# Fitting a nanobody to a sheet of mixed polarity

How can a binder cover greasy side chains when charged ones lie right beside them? Burying a nonpolar surface is favorable, but burying a charge without a partner is costly. Bacterial cyclic pyranopterin monophosphate synthase poses this problem on a set of strands where valines and leucine sit among acidic and basic residues.

The target sequence is: MSADFTHLDNREHPRMVDVSHKAITERKAVAQAVIRLGQELFELLKEEGSTSKGPVFQTAIIAGIQGAKKASEIIPMCHPLPLSGVEIETELADGLAVLTATVRTTGKTGVEMEALTAASVAALTLYDMCKSVTKGMVIESVHLIHKSGGKSGDYNSASFHQKTNSPGHEDSPPQISNSQNTTPLA

The starting nanobody is: QVKLQQSGGGLVQPGGSLRLSCAASESVRNILNKGWYRQAPGNQRELVATIYVGGSTDYADSVKGRFTISRDNAKNTVYLQMNNLEPGDTAVYYCNLLVESPAGRPENYWGQGTQVTVSS

Predicted complex (target, then binder):
């Protein structure tokens, strides 16, 4: 039996999931945003690192950090969480800007939405800072890379009998689905 | 067709060291991350270490300070140096590339798996 949508109740109405029973743990999530820059902008950013809107990457990093902090204000069903760390790294490679957001908390829910929001806001800010050079940039993907710390199910003293054959975890490692040949990239 | 060929596993005593290698059959464009995952019997596959395109790295808490990911781009190879191995490190280790596809989304490529056994 597959799980239903967790942010819908039994009547399929939206809800913010009750996590009052979950254990407080250290939690981390990493997300990446990938922006295709076009050759002109890519070369410009390699050489100078700024535009007329000021330091391009520094501004994107600051915006992404704010995005992580404001995720529950933007994503309606996200729980508000006190974040213990937000880091955003920027990298240029192969005509791309790659923005990597790492978010940490100690709490009852994971921080994957905070990491995704941070990467997304950083990418939008990079677009805004660079749009005078080109409007042909494409934010190609925003992808969750890693999360940790949310492996146990609900916790309370009465649940010591909870089934060990009912896997309840929030961390899902990547599927082992690429056992077949993969088409090479050009 | 990119193939990921792994080597370097085996049986080792606690406290020992192993170095895993993963070679791509050809150069791959638009790699976002290279990584190592592991799966013990009865468990889900878990991230061990990743190296991002710019060279920064990240590790699972359980292996920090003991394992080191590295790469050799000229040889299309990624490595995992595993020191101070513990019985809890026993698993099949898989190398992974995360690649931005021409369709504009991340796609995973996996190696065949390498058994690592740490036994007393």
């Amino acid at each position: 039996m597959s799980a239903d949508f967790t942010h819908l109740d039994n009547r399929e109405h939206p809800r913010m999931v009750d996590v009052s029973h979950k254990a407080i743990t250290e939690r981390k999530a990493v997300a990446q945003a990938v922006i295709r820059l076009g050759q002109e902008l890519f070369e410009l950013l390699k050489e100078e690192g700024s535009t007329s809107k000021g330091p391009v990457f520094q501004t994107a990093i600051i915006a992404g950090i704010q995005g992580a902090k404001k995720a529950s204000e933007i994503i309606p069903m996200c729980h508000p969480l006190p974040l213990s760390g937000v880091e955003i790294e920027t990298e240029l490679a192969d005509g791309l800007a790659v923005l990597t957001a790492t978010v940490r908390t100690t709490g009852k829910t994971g921080v994957e939405m905070e990491a995704l929001t941070a990467a997304s806001v950083a990418a939008l800010t990079l677009y805004d800072m660079c749009k005078s050079v080109t409007k042909g940039m494409v934010i190609e993907s925003v992808h969750l890379i890693h999360k940790s710390g949310g492996k146990s199910g609900d916790y309370n003293s009465a649940s010591f009998h909870q089934k060990t054959n009912s896997p309840g975890h929030e961390d899902s490692p990547p599927q082992i689905s690429n056992s077949q040949n993969t088409t090479p990239l050009a | 067709q990119v193939k990921l060929q792994q080597s370097g596993g085996g049986l080792v005593q606690p406290g020992g060291s192993l170095r895993l290698s993963c070679a791509a059959s050809e150069s791959v464009r638009n790699i976002l991350n290279k990584g190592w995952y592991r799966q013990a019997p009865g468990n889900q596959r878990e991230l061990v270490a990743t190296i991002y395109v710019g060279g920064s790295t990240d590790y699972a808490d359980s292996v920090k300070g003991r394992f080191t990911i590295s790469r050799d781009n000229a040889k299309n190879t990624v490595y995992l140096q595993m020191n101070n191995l513990e019985p809890g490190d026993t698993a099949v280790y898989y190398c992974n590339l995360l690649v931005e596809s021409p369709a504009g989304r991340p796609e995973n490529y996996w190696g065949q798996g390498t058994q690592v056994t740490v036994s007393s």

All structures here are models, and every gain, loss or neutral effect is a computed estimate, not a measurement. Residues are numbered sequentially along each chain, without an antibody numbering scheme. Each step mutates the binder and is compared with the reference, the best design so far.

## N33L + P102V

What follows from N33L in CDR1 with P102V in CDR3? The pair brings a large predicted loss, and the binder can no longer be placed reliably. Binder Asn33 hydrogen-bonds to target Gln32, which a leucine side chain cannot do. Pro102 has no lasting contact but may shape its loop, so either mutation could be responsible.

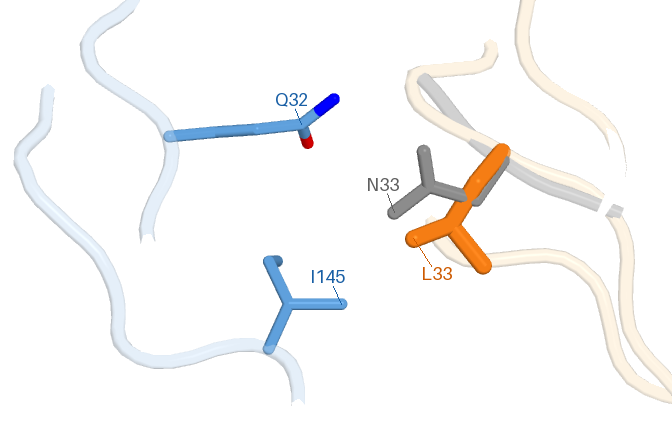
N33L laid onto the earlier pose near target Gln32 and Ile145, with the old side chain gray, the new one orange and target residues blue. Here and below, any dashes link polar atoms that lie close in one sampled model; the text follows the consensus of the predictions, so the two can differ.

## Y59F

Does Y59F, which removes a hydroxyl in CDR2, matter? It gives a predicted gain and becomes the reference. Neither ring steadily touches the target, so the effect seems indirect. As the pose shifts, binder Arg29 forms a salt bridge with target Asp94, Leu47 meets target Asn156, and Lys64 moves away from the like-charged target Arg104. Binder Asn30 loses its backbone hydrogen bond to Asp94.

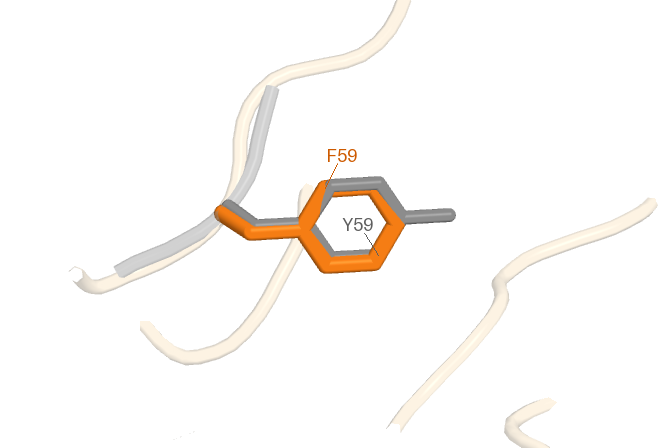
Y59F, with the old binder laid onto the new pose and no target residue close enough to draw.

## G55V

Can CDR2 accept G55V? The predicted loss is large, leaving no dependable pose. Binder Gly55 only grazes target Glu89, so contacts explain little. Branched valine may disfavor a backbone shape that glycine allows.

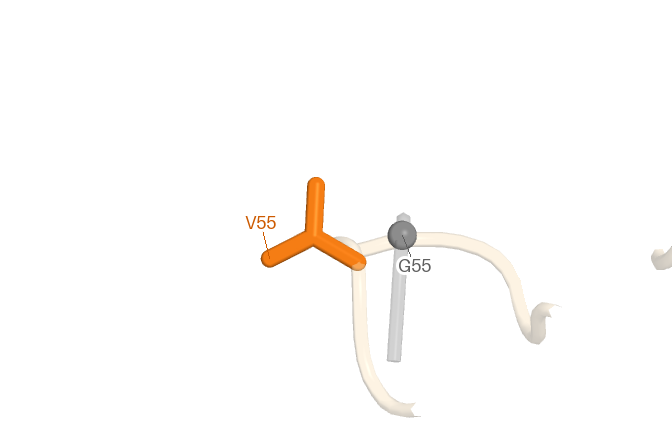
G55V, with no target residue close enough to draw.

## R105E

What about reversing a CDR3 charge with R105E? A large loss is predicted, and the binding mode becomes uncertain. Binder Arg105 has no steady partner on the target, so contacts offer no explanation. Added negative charge might be unwelcome near this acid-rich face.

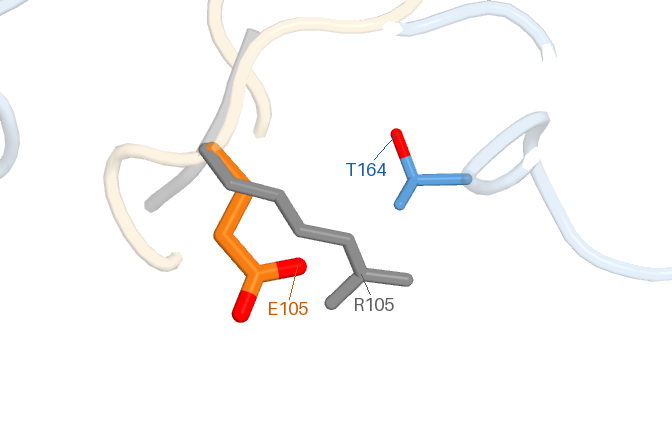
R105E laid onto the earlier pose, with target Thr164.

## D58I

How does D58I fare in CDR2? It produces a large predicted loss, with no trustworthy placement. Binder Asp58 forms a salt bridge with target Lys28. Isoleucine cannot balance that positive charge, which suggests the pairing helps anchor the loop.

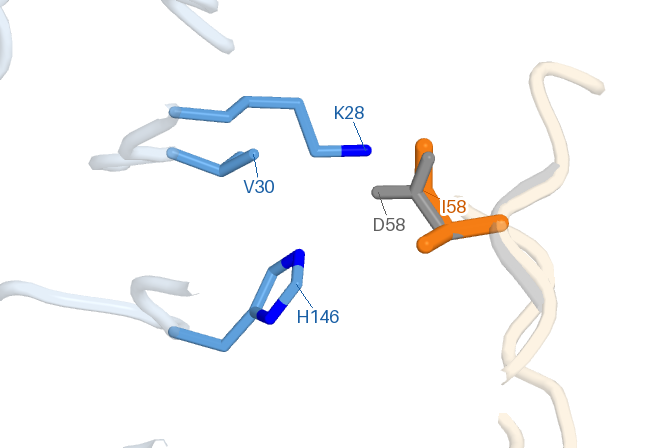
D58I laid onto the earlier pose, with target Lys28, Val30 and His146.

## S56T + G104V

What happens when S56T and G104V add bulk to CDR2 and CDR3? The result is a predicted loss. Binder Thr56 keeps serine's hydrogen bond to target Glu89 and adds packing against it, while Val104 loses glycine's faint contact with target Glu140 and Ser141. The shifted pose restores the Asn30 backbone bond but returns binder Lys64 to the vicinity of target Arg104. The two mutations' effects cannot be separated.

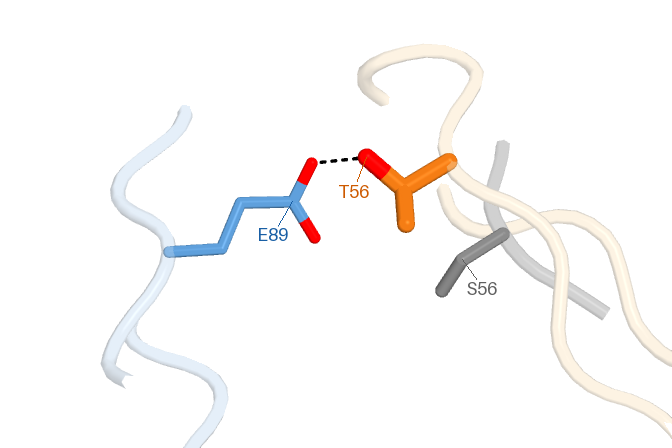
S56T beside target Glu89.

## G55D

Does G55D suit CDR2? It gives a large predicted loss and an unresolved pose. Aspartate could repel nearby target Glu89, but uncharged valine also fares badly here. A need for glycine's small size or backbone freedom would fit both results.

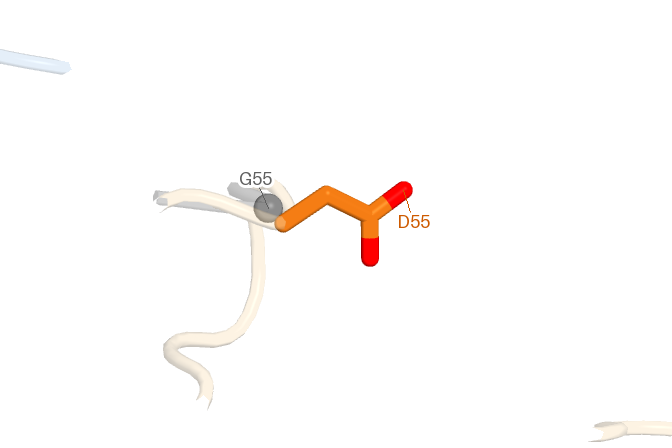
G55D laid onto the earlier pose, with no target residue close enough to draw.

## P106S

What does P106S do to CDR3? The model predicts a large loss and cannot settle on a pose. Binder Pro106 rests against target Ser141 and His143. Serine offers less nonpolar surface and a looser backbone, and both could matter.

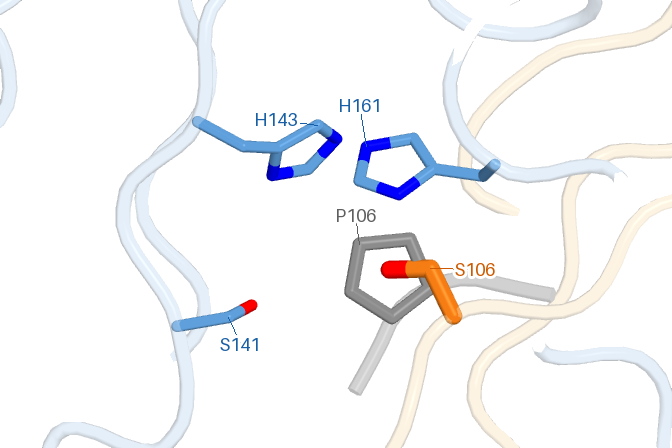
P106S laid onto the earlier pose, with target Ser141, His143 and His161.

## V53Q

Can V53Q be accommodated in CDR2? A large predicted loss follows, with no reliable complex. Binder Val53 sits against target Glu91 and Val98. Glutamine is longer and more polar, and may crowd this spot or bury an unpaired amide.

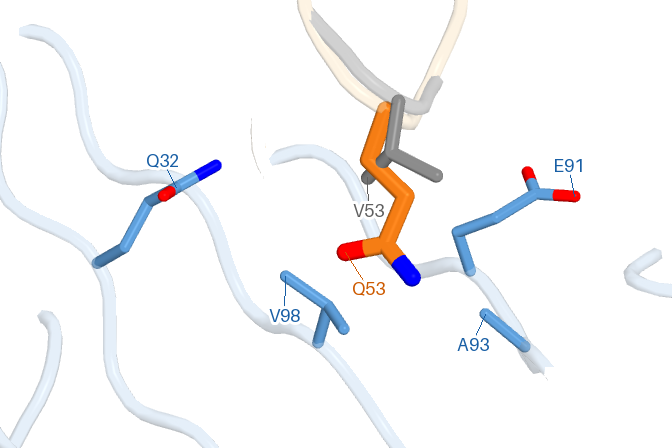
V53Q laid onto the earlier pose, with target Gln32, Glu91, Ala93 and Val98.

## R29K + N96T

How do R29K in CDR1 and N96T at the base of CDR3 perform? Together they cause a large predicted loss, and the placement is uncertain. Binder Arg29 lies against target Asp94 and forms a salt bridge with it. Lysine keeps the charge but lacks arginine's flat, multi-donor tip. Binder Asn96 only brushes target Ala158, yet its replacement may contribute too.

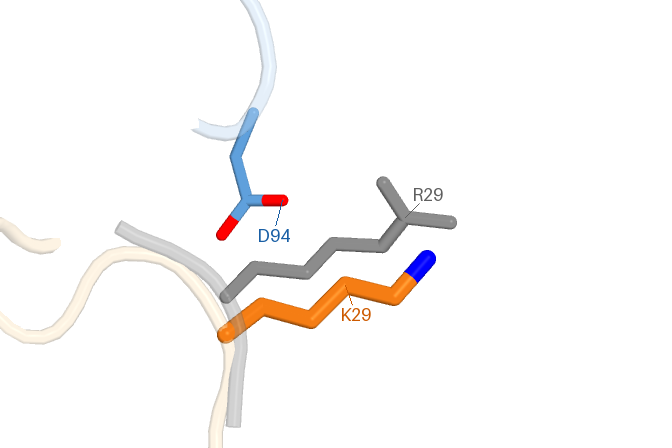
R29K beside target Asp94.

## E100Q

What comes of neutralizing a CDR3 acid with E100Q? This yields a predicted gain and a new reference. Binder Glu100 lies against target Val34 and Leu96 and hydrogen-bonds to Ser141, but sits close to the like charge of Glu140. Glutamine keeps the packing and the bond, and also hydrogen-bonds to Glu140, plausibly turning repulsion into attraction.

The pose adjusts as well. Binder Asn30 regains its backbone bond to target Asp94, and the backbone of binder Leu32 replaces Asn33 as the partner of target Gln32.

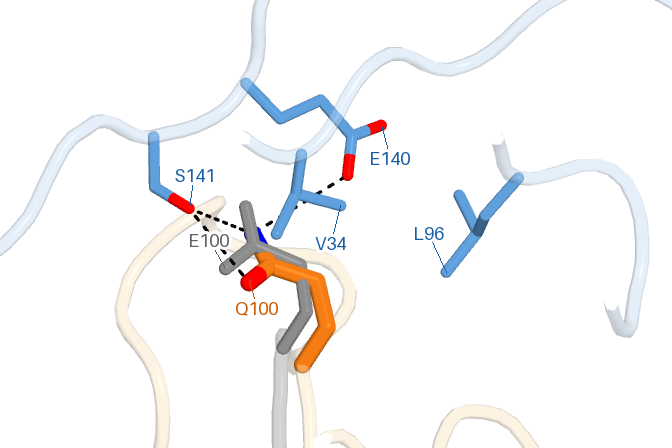
E100Q among target Val34, Leu96, Glu140 and Ser141.

## Y109F

Does Y109F in CDR3 make a difference? The prediction is essentially unchanged, and the reference stays. The pose moves, but neither ring holds a steady target contact, so the hydroxyl appears dispensable.

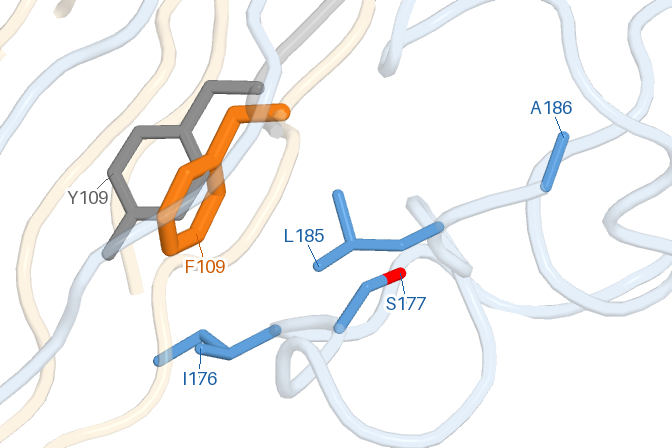
Y109F with target Ile176, Ser177, Leu185 and Ala186.

## V53G

What if V53G removes a CDR2 side chain altogether? The predicted effect is neutral, so valine is retained. Glycine loses target Val98 and scarcely reaches Glu91. In the shifted pose, binder Leu47 leaves target His146 and Asn156, Asn33 takes back target Gln32 from Leu32, and Asn108 hydrogen-bonds to the backbone of target Ser157. New contacts may offset the lost ones, and less bulk seems easier to tolerate here than more.

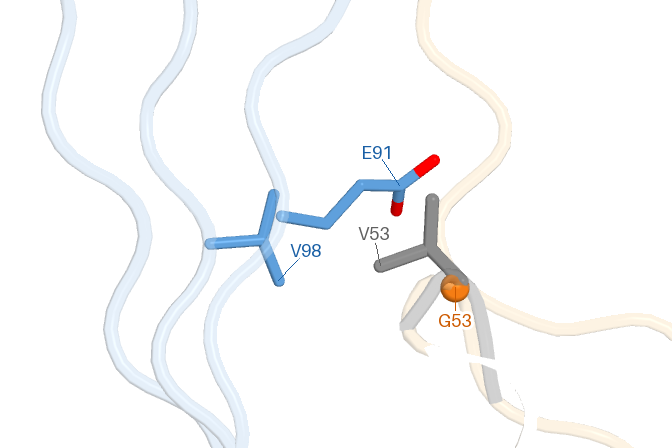
V53G beside target Glu91 and Val98.

## N30G + S101N

What do N30G in CDR1 and S101N in CDR3 do together? They deliver a large predicted gain and become the reference. Binder Gly30 keeps the backbone hydrogen bond to target Asp94 but gives up asparagine's packing against Leu96. Binder position 101 trades a glancing contact with target Glu140 for one with Arg36.

These contacts do not explain the size of the gain. Glycine may ease the CDR1 backbone as the pose shifts, but neither mutation is tested alone.

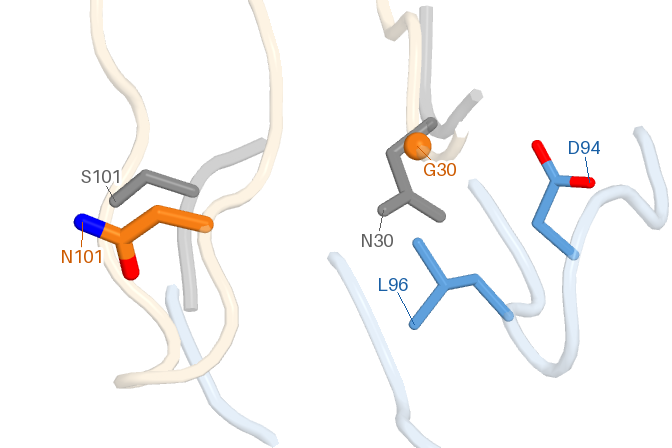
The N30G + S101N variant, with target Asp94 and Leu96.

## V53Y + P102W

How does the binder respond to aromatic rings in CDR2 and CDR3, through V53Y + P102W? The outcome is a large predicted loss. Binder Tyr53 still contacts target Glu91 but exchanges Val98 for Ala93. Trp102, like proline, only skims target Arg36, and now Glu140 as well.

The pose shifts, giving binder Asn101 a backbone bond to target Arg36 and bringing Ala103 and Gly104 against target Glu140. However, binder Ser56 loses its backbone bond to target Glu89, and Gln100 loses its bond to Glu140. The new contacts apparently fail to compensate, though neither mutation can be singled out.

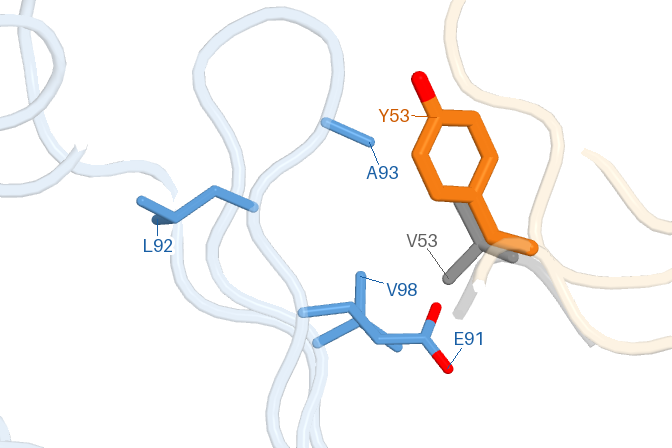
V53Y with target Glu91, Leu92, Ala93 and Val98.

## What this target wants

The best design carries N30G + Y59F + E100Q + S101N, a large predicted gain over the start, with a confidently modelled interface.

Its sequence is: QVKLQQSGGGLVQPGGSLRLSCAASESVRGILNKGWYRQAPGNQRELVATIYVGGSTDFADSVKGRFTISRDNAKNTVYLQMNNLEPGDTAVYYCNLLVQNPAGRPENYWGQGTQVTVSS

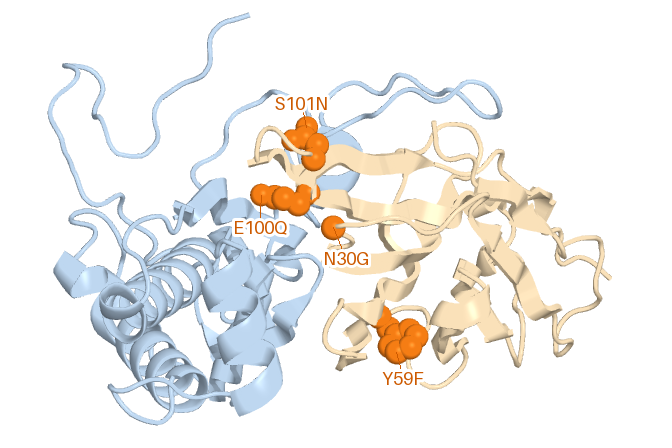
The final complex, with the target pale blue, the binder pale orange and side chains that differ from the start as orange spheres.

The predictions favor nonpolar cover for the middle of the sheet. Binder Leu32 covers target Val34 and Val98, Tyr52 meets Val30 and Thr100, and Pro106 lies against Ser141 and His143. On the flank, binder Tyr37, Leu47, Asn108 and Trp110 add contacts among target His146, Asn156, Ala158 and His161.

Around that cover, the predictions favor matched polar partners: binder Arg29 for target Asp94, Asp58 for Lys28, the Ser56 hydroxyl for Glu89, and neutral Gln100 for Glu140 and Ser141. They also favor Phe59, glycine at 55, a small residue at 53, and Gly30 together with Asn101.

They disfavor an acid at binder position 100 or 105, replacing Asp58 or Pro106 with side chains that lack their charge or shape, and added bulk at 53 or 55. Because mutations with little direct contact can move the pose, judge each one by the whole interface.